The target is a homeodomain-like domain-containing protein from Hyphomicrobiales: MKAQPITLSEAARLELEQWMQTASPDEQVRAQCILLAAAGARNNAISETMNLSQQAVGKWRKRYADMGLEGIKEPRRGRLPKFGADTVEQVVSLRFAHRSPGEPGTSWSIRKLARTSGMSFRTVQKIVKTAANQRPNS

The starting nanobody, numbered sequentially like the target: QVKLEESGGGLVQAGGSLRLSCAASGSTYLIKKMGWFRQAPGKEREFVADIKTFGGSTYYADSVKGRFTIYRDNYKNTVYLQMNSLKPEDTAVYYCNARGVVNDEEYWGQGTQVTVSS

In silico complex, binder last:
Amino acid sequence: MKAQPITLSEAARLELEQWMQTASPDEQVRAQCILLAAAGARNNAISETMNLSQQAVGKWRKRYADMGLEGIKEPRRGRLPKFGADTVEQVVSLRFAHRSPGEPGTSWSIRKLARTSGMSFRTVQKIVKTAANQRPNS
Amino acid sequence: QVKLEESGGGLVQAGGSLRLSCAASGSTYLIKKMGWFRQAPGKEREFVADIKTFGGSTYYADSVKGRFTIYRDNYKNTVYLQMNSLKPEDTAVYYCNARGVVNDEEYWGQGTQVTVSS
Repeated sequence: MKAQPITLSEAARLELEQWMQTASPDEQVRAQCILLAAAGARNNAISETMNLSQQAVGKWRKRYADMGLEGIKEPRRGRLPKFGADTVEQVVSLRFAHRSPGEPGTSWSIRKLARTSGMSFRTVQKIVKTAANQRPNS
Repeated sequence: QVKLEESGGGLVQAGGSLRLSCAASGSTYLIKKMGWFRQAPGKEREFVADIKTFGGSTYYADSVKGRFTIYRDNYKNTVYLQMNSLKPEDTAVYYCNARGVVNDEEYWGQGTQVTVSS
């Protein structure tokens, strides 16, 4: 008797399989993890088969559940080298500059930060969220 | 469900070559490795070779190492066994075997006869 698989619609399966044809080797591994999980494979079996830690398998399952295909794509090559530590600090500084509760004034929106820095909206959102969690008055 | 279909068996003189094929159909994304076993009359089925779907690692029985080569065509979900320098003791029914990821489930083909005459 087989365990009930995690449901992946036919459309989602086809999308994933089609995307894999042009995906990087690492992205192919992640997509394959999702296909195996949807068929009912346990994390330890996927881990052994794909040569990934069970933690990594769990990570990719969760990211796909949360974000779909975007959750398992690699960041664009060159984006992180383009945005060194100073660039990340600049984004954080601009986001929280002159910021008081209820004073939207000169603080930059996530969209404006993304446009100006060249980062994706989602990347800036993550940076800002992480920084907010680390600030005393965030 | 996975289904396996072998082909390429036949009669060949000692020293000759054959190539066996095993085509997988159905839910082939579930397969973690494919390979070959063989069974001569009156003997137990024995391992010949296999290849992992991911990473492509190959393994061979000592009796065939250096003479047989297993490889795959990922686009066709097909595994091949190139058998060179065949000997009469290689005479057997050759069975394709596959193992699945979910429950380590086994799938078997119907078998293909290989006969090596002296």

All structures and effects on binding described here are computed, not measured.

## Mutant 1: positions 30 and 102

The edits are L to W at position 30, in CDR1, and V to I at position 102, in CDR3. L30 grazes the target's L36 and A39, while V102 rests against its A39, G40 and A41. Together they are predicted to weaken binding, and the starting sequence remains the working design. The mutant cannot be placed reliably on the target. Both side chains grow, so crowding is plausible, but neither can be singled out.

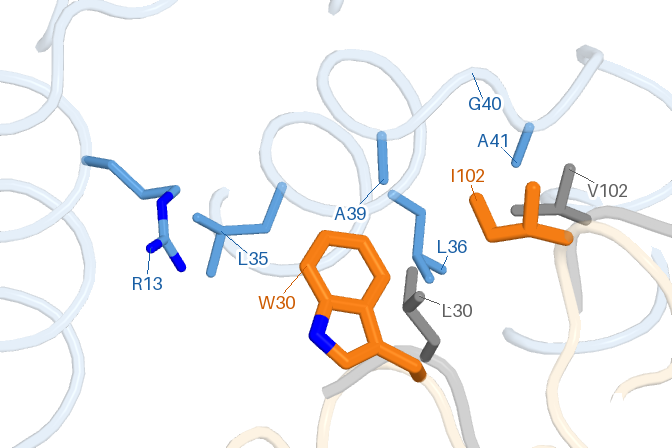
L to W at position 30 and V to I at position 102 near the target's L36, A39, G40 and A41, with old side chains gray, new ones orange and target residues blue. These views use one predicted model apiece and draw its polar contacts as dashes; the text counts only contacts that most of the models share.

## Mutant 2: position 29

Next is Y to W at position 29, in CDR1, where tyrosine lies against the target's L35 and makes a backbone hydrogen bond to its Q32. This is predicted to boost binding, and W29 enters the working design. Tryptophan keeps that bond, adds another to the target's E17, and spreads across E17, Q32, L35, L36 and A39. The indole probably suits this helical surface because it pairs a broad hydrophobic face with an NH that can donate to a carboxylate.

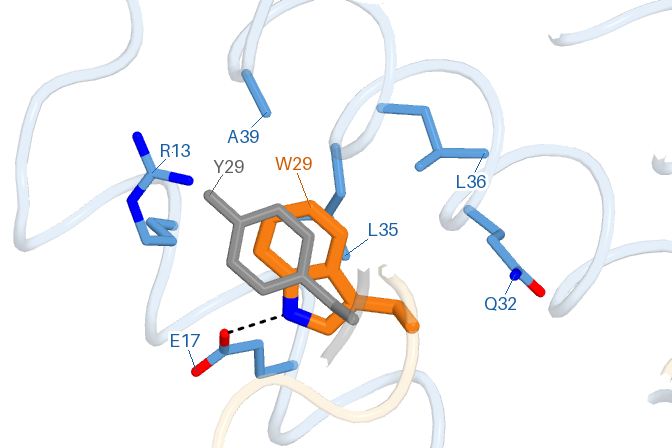
Y to W at position 29, with the target's E17, Q32, L35, L36 and A39.

## Mutant 3: position 27

S to I at position 27 replaces a CDR1 serine that just brushes the target's E17. The mutant ranks far lower and is dropped. No dependable binding mode emerges; a branched hydrocarbon may fit poorly beside that charged side chain.

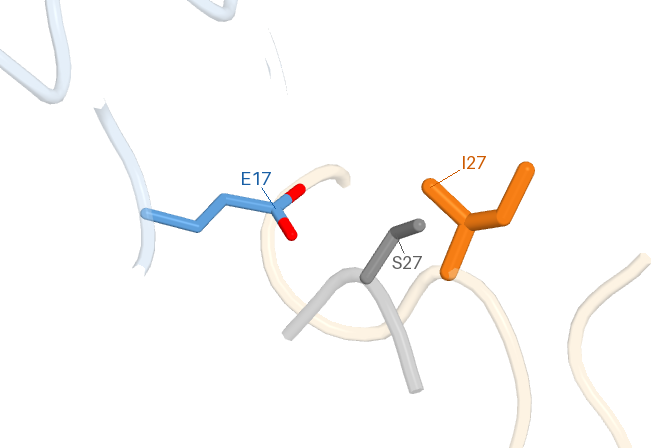
S to I at position 27, beside the target's E17.

## Mutant 4: position 55

In CDR2, G to I at position 55 adds a side chain where glycine skims N51, a loop residue of the target. Binding is predicted to weaken sharply, so glycine stays. The mutant's placement is uncertain. With the binder's bulky F54 next door, the loop may need glycine's small size or backbone freedom.

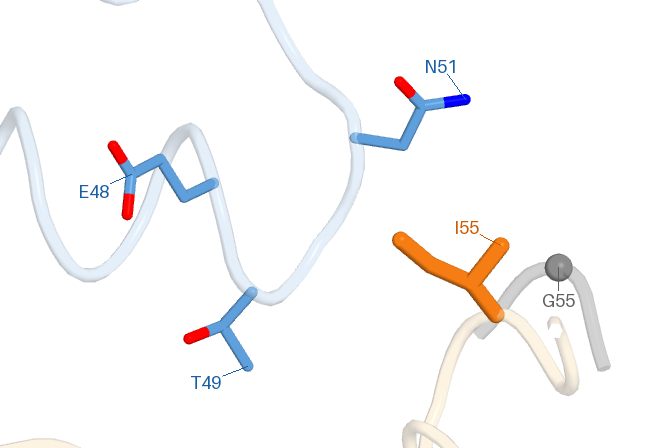
G to I at position 55, with the target's E48, T49 and N51.

## Mutant 5: position 101

V to T at position 101 alters a CDR3 residue seated against the target's L36, A45 and T49. The result is expected to be a stronger binder and becomes the working design. Threonine retains all those contacts and hydrogen-bonds to the target's T49. It has nearly valine's shape, so it likely fills the same space while offering a hydroxyl to a polar neighbor.

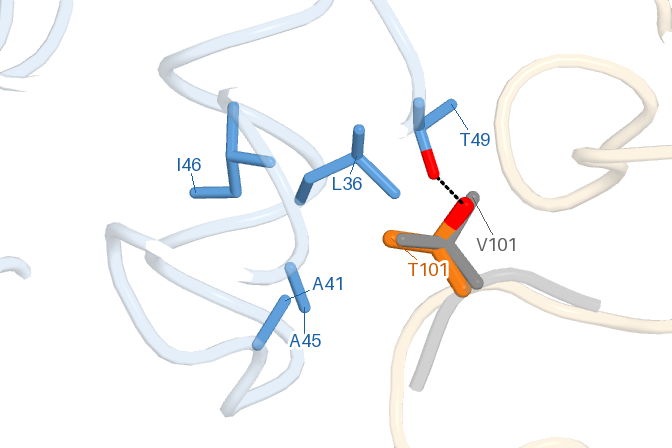
V to T at position 101, with the target's L36, A45 and T49.

## Mutant 6: position 55

G to I at position 55 returns, now with T101 in place and glycine still at the fringe of the target's N51. It ranks far below the working design and is discarded. Again no convincing complex forms in the prediction, suggesting that the CDR3 edit does nothing to relieve the difficulty in CDR2.

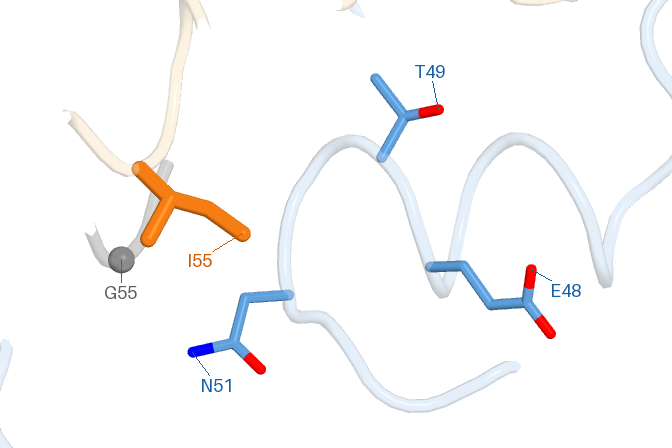
G to I at position 55, near the target's T49 and N51.

## Mutant 7: position 29

W to F at position 29 exchanges the indole that spans the target's E17, Q32, L35, L36 and A39. This is predicted to diminish binding greatly, and tryptophan is retained. Phenylalanine keeps the backbone bond to Q32 and touches L35 and A39, but loses E17 and L36. The binder's F54 gains a backbone hydrogen bond to the target's N51, evidently too little to compensate. Aromaticity alone seems insufficient without tryptophan's reach and donor.

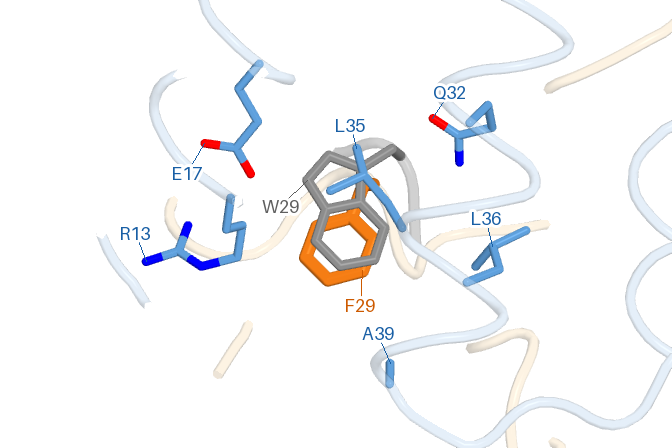
W to F at position 29, with the target's E17, Q32, L35, L36 and A39.

## Mutant 8: positions 30 and 101

L to F at position 30 comes with T to S at position 101. L30 lightly contacts the target's L36 and A39; T101 sits against L36, A45 and T49, hydrogen-bonding to the last. A much weaker binder is expected, and neither edit is kept. No trustworthy arrangement is found. The new ring could crowd CDR1, or the missing methyl could loosen CDR3, and this pair cannot distinguish the two.

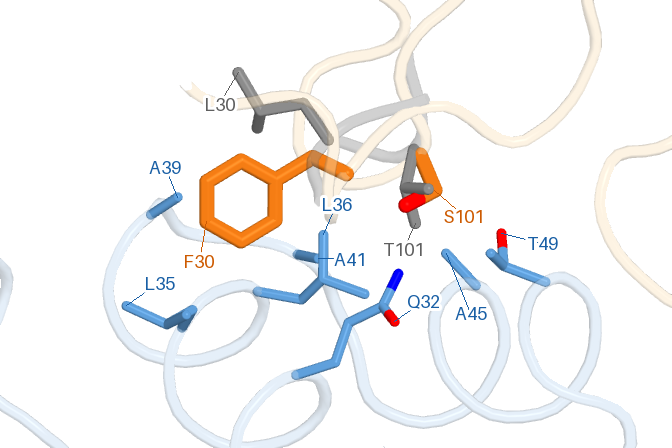
L to F at position 30 and T to S at position 101, overlaid on the working design's pose near the target's L36, A39, A45 and T49.

## Mutant 9: position 30

L to M at position 30 changes only the leucine at the edge of the target's L36 and A39. The mutant ranks lower, so leucine remains. Methionine still grazes L36 but no longer A39. A more flexible chain may hold this spot less well, though such faint contacts explain little.

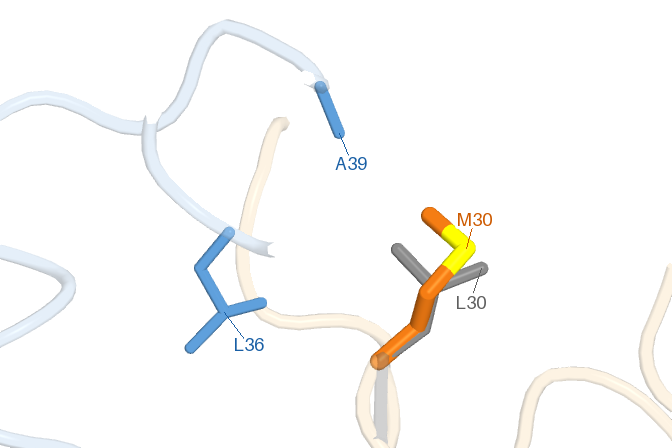
L to M at position 30, beside the target's L36 and A39.

## Mutant 10: position 27

S to K at position 27 puts a positive charge where serine lightly meets the target's E17. The edit is predicted to weaken binding substantially and is set aside. Lysine finds no lasting partner on the target, so no stable salt bridge appears. A nearby opposite charge does not guarantee workable geometry.

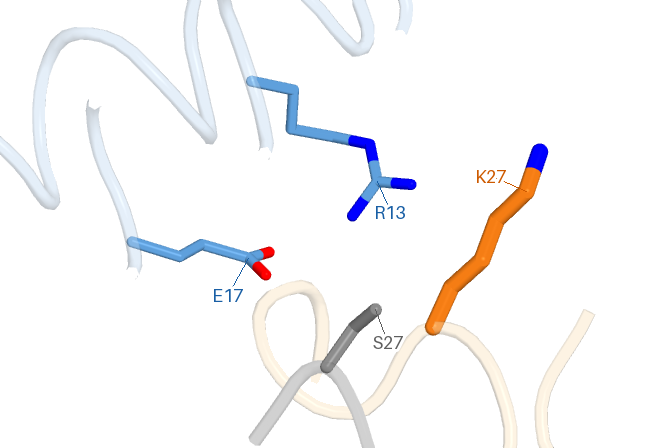
S to K at position 27, with the target's R13 and E17.

## Mutant 11: position 55

G to T at position 55 introduces a polar side chain at glycine's glancing contact with the target's N51. This mutant ranks much lower, leaving the working design unchanged. Its position on the target is unresolved. Threonine and isoleucine both branch at the beta carbon, so shape may matter more than polarity while the binder carries F54.

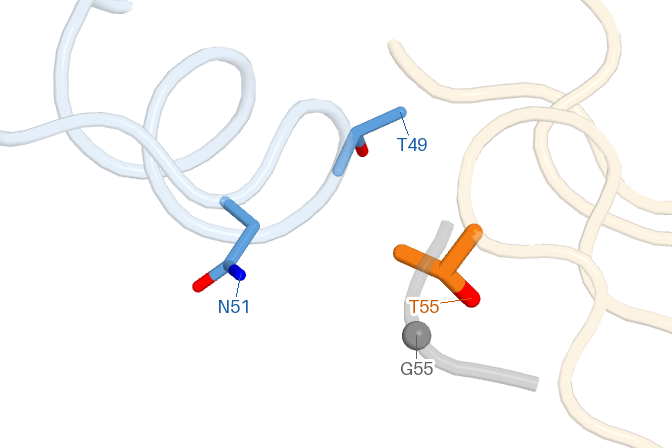
G to T at position 55, near the target's T49 and N51.

## Mutant 12: position 27

With S to N at position 27, an amide replaces the serine bordering the target's E17. A large drop in binding is predicted, and serine stays. Asparagine only brushes the target's R13 and E17, and the nanobody shifts its seating. Hydrophobic, charged and polar replacements have all fared poorly, suggesting that serine's small size or its role in loop shape matters.

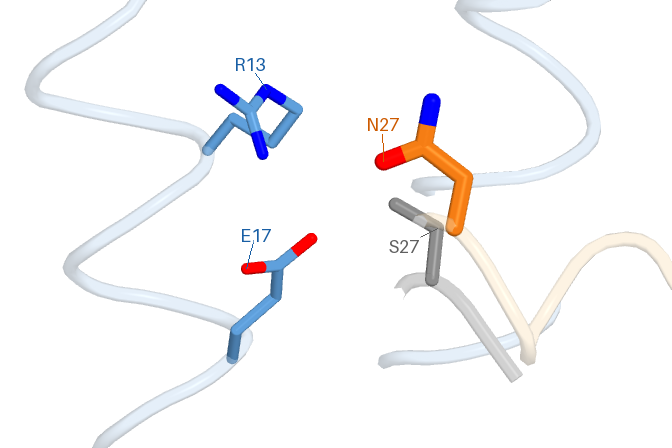
S to N at position 27, with the target's R13 and E17.

## Mutant 13: position 102

V to A at position 102 trims a side chain that now leans on the target's A39 and A41. The mutant is expected to be a far weaker binder and is not carried forward. It cannot be positioned with confidence. Those alanines offer only short side chains, so the binder probably needs valine's reach to meet them.

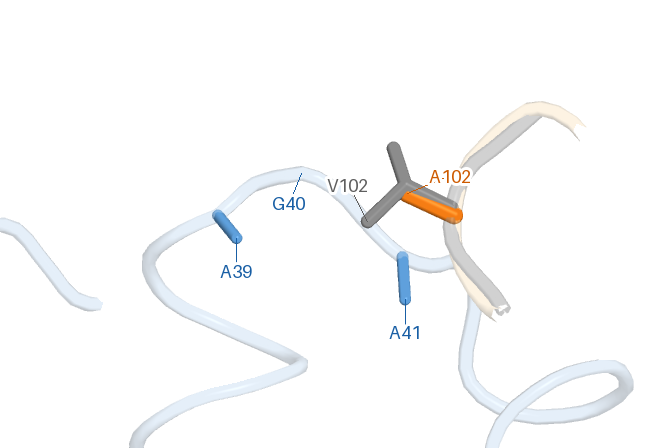
V to A at position 102, overlaid on the working design's pose by the target's A39, G40 and A41.

## Mutant 14: position 29

W to D at position 29 swaps out the ring that covers the target's L35, L36 and A39 and hydrogen-bonds to its E17. Predicted binding diminishes steeply, so W29 stays. No reliable complex is obtained. Aspartate would likely leave the hydrophobic patch uncovered and bring a like charge near E17.

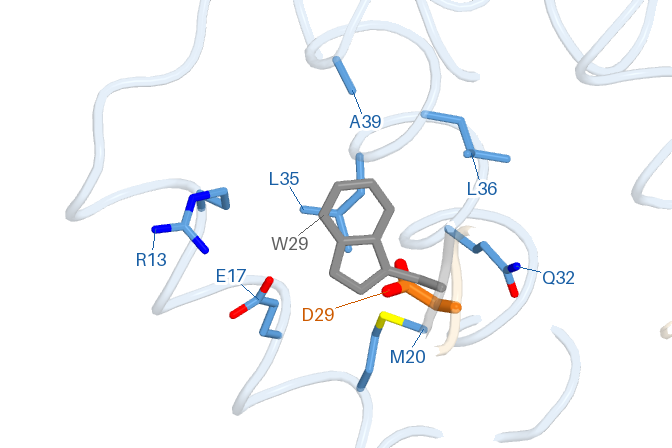
W to D at position 29, overlaid on the working design's pose with the target's E17, Q32, L35 and L36.

## Mutant 15: position 101

T to R at position 101 replaces the threonine nestled against the target's L36, A45 and T49. It ranks far lower, and threonine is kept. The prediction settles on no clear binding mode. A long, charged arginine probably cannot fit a site that accommodates compact valine and threonine.

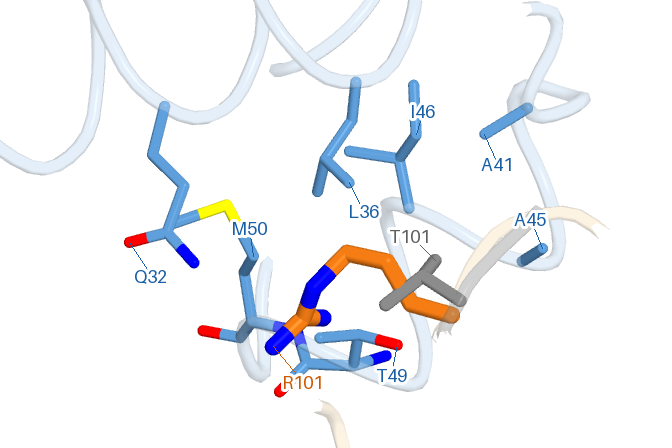
T to R at position 101, with the target's L36, A45 and T49.

## Mutant 16: positions 54 and 55

F to V at position 54 accompanies G to I at position 55. In CDR2, F54 lies against the target's Q32, T49 and M50, while G55 skims its N51. The pair is predicted to strengthen binding, and both edits join the working design. V54 keeps only the M50 contact, and I55 now sits firmly against N51. Since isoleucine fared badly beside F54, shrinking that neighbor may give it room or let the loop resettle. V54 is never tested alone, so the gain belongs to the pair.

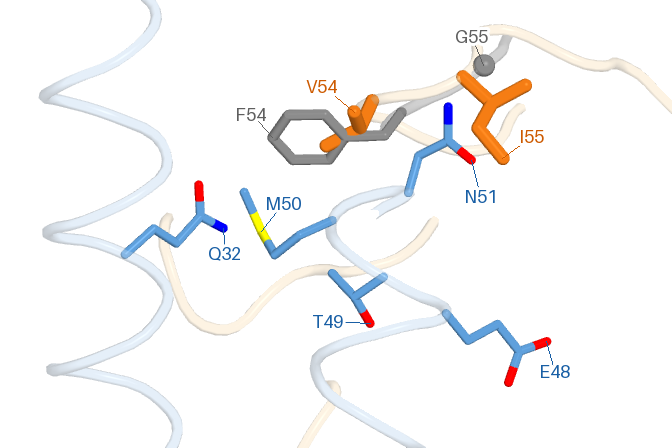
F to V at position 54 and G to I at position 55, with the target's Q32, T49, M50 and N51.

## The final design

The best design overall carries W29, V54, I55 and T101, ranks far higher than the start, and has a confidently predicted interface.

Its sequence is: QVKLEESGGGLVQAGGSLRLSCAASGSTWLIKKMGWFRQAPGKEREFVADIKTVIGSTYYADSVKGRFTIYRDNYKNTVYLQMNSLKPEDTAVYYCNARGTVNDEEYWGQGTQVTVSS

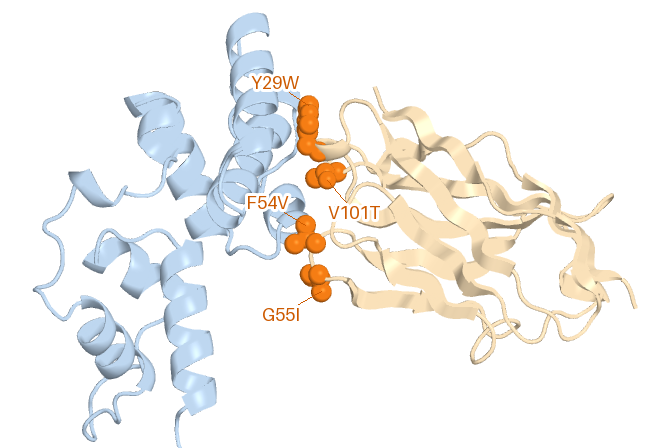
The whole final complex, with the target pale blue, the binder pale orange and side chains that differ from the start as orange spheres.

## What this target wants

The predictions favor a large aromatic with a hydrogen-bond donor at binder position 29, where tryptophan covers the target's L35, L36 and A39 and bonds to its E17 and Q32. In CDR3 they favor compact, branched residues: threonine at 101 to fit against the target's L36 and A45 and bond to T49, and valine at 102 to reach A39 and A41. In CDR2, V54 and I55 are favored together, meeting the target's M50 and N51. The binder's K32, never varied, also rests against T49.

The predictions argue against a smaller residue at binder position 29, arginine at 101, alanine at 102, and a branched residue at 55 while F54 remains. They also favor leaving S27 and L30 alone: both make only faint contact with the target, yet every mutant that alters either ranks lower.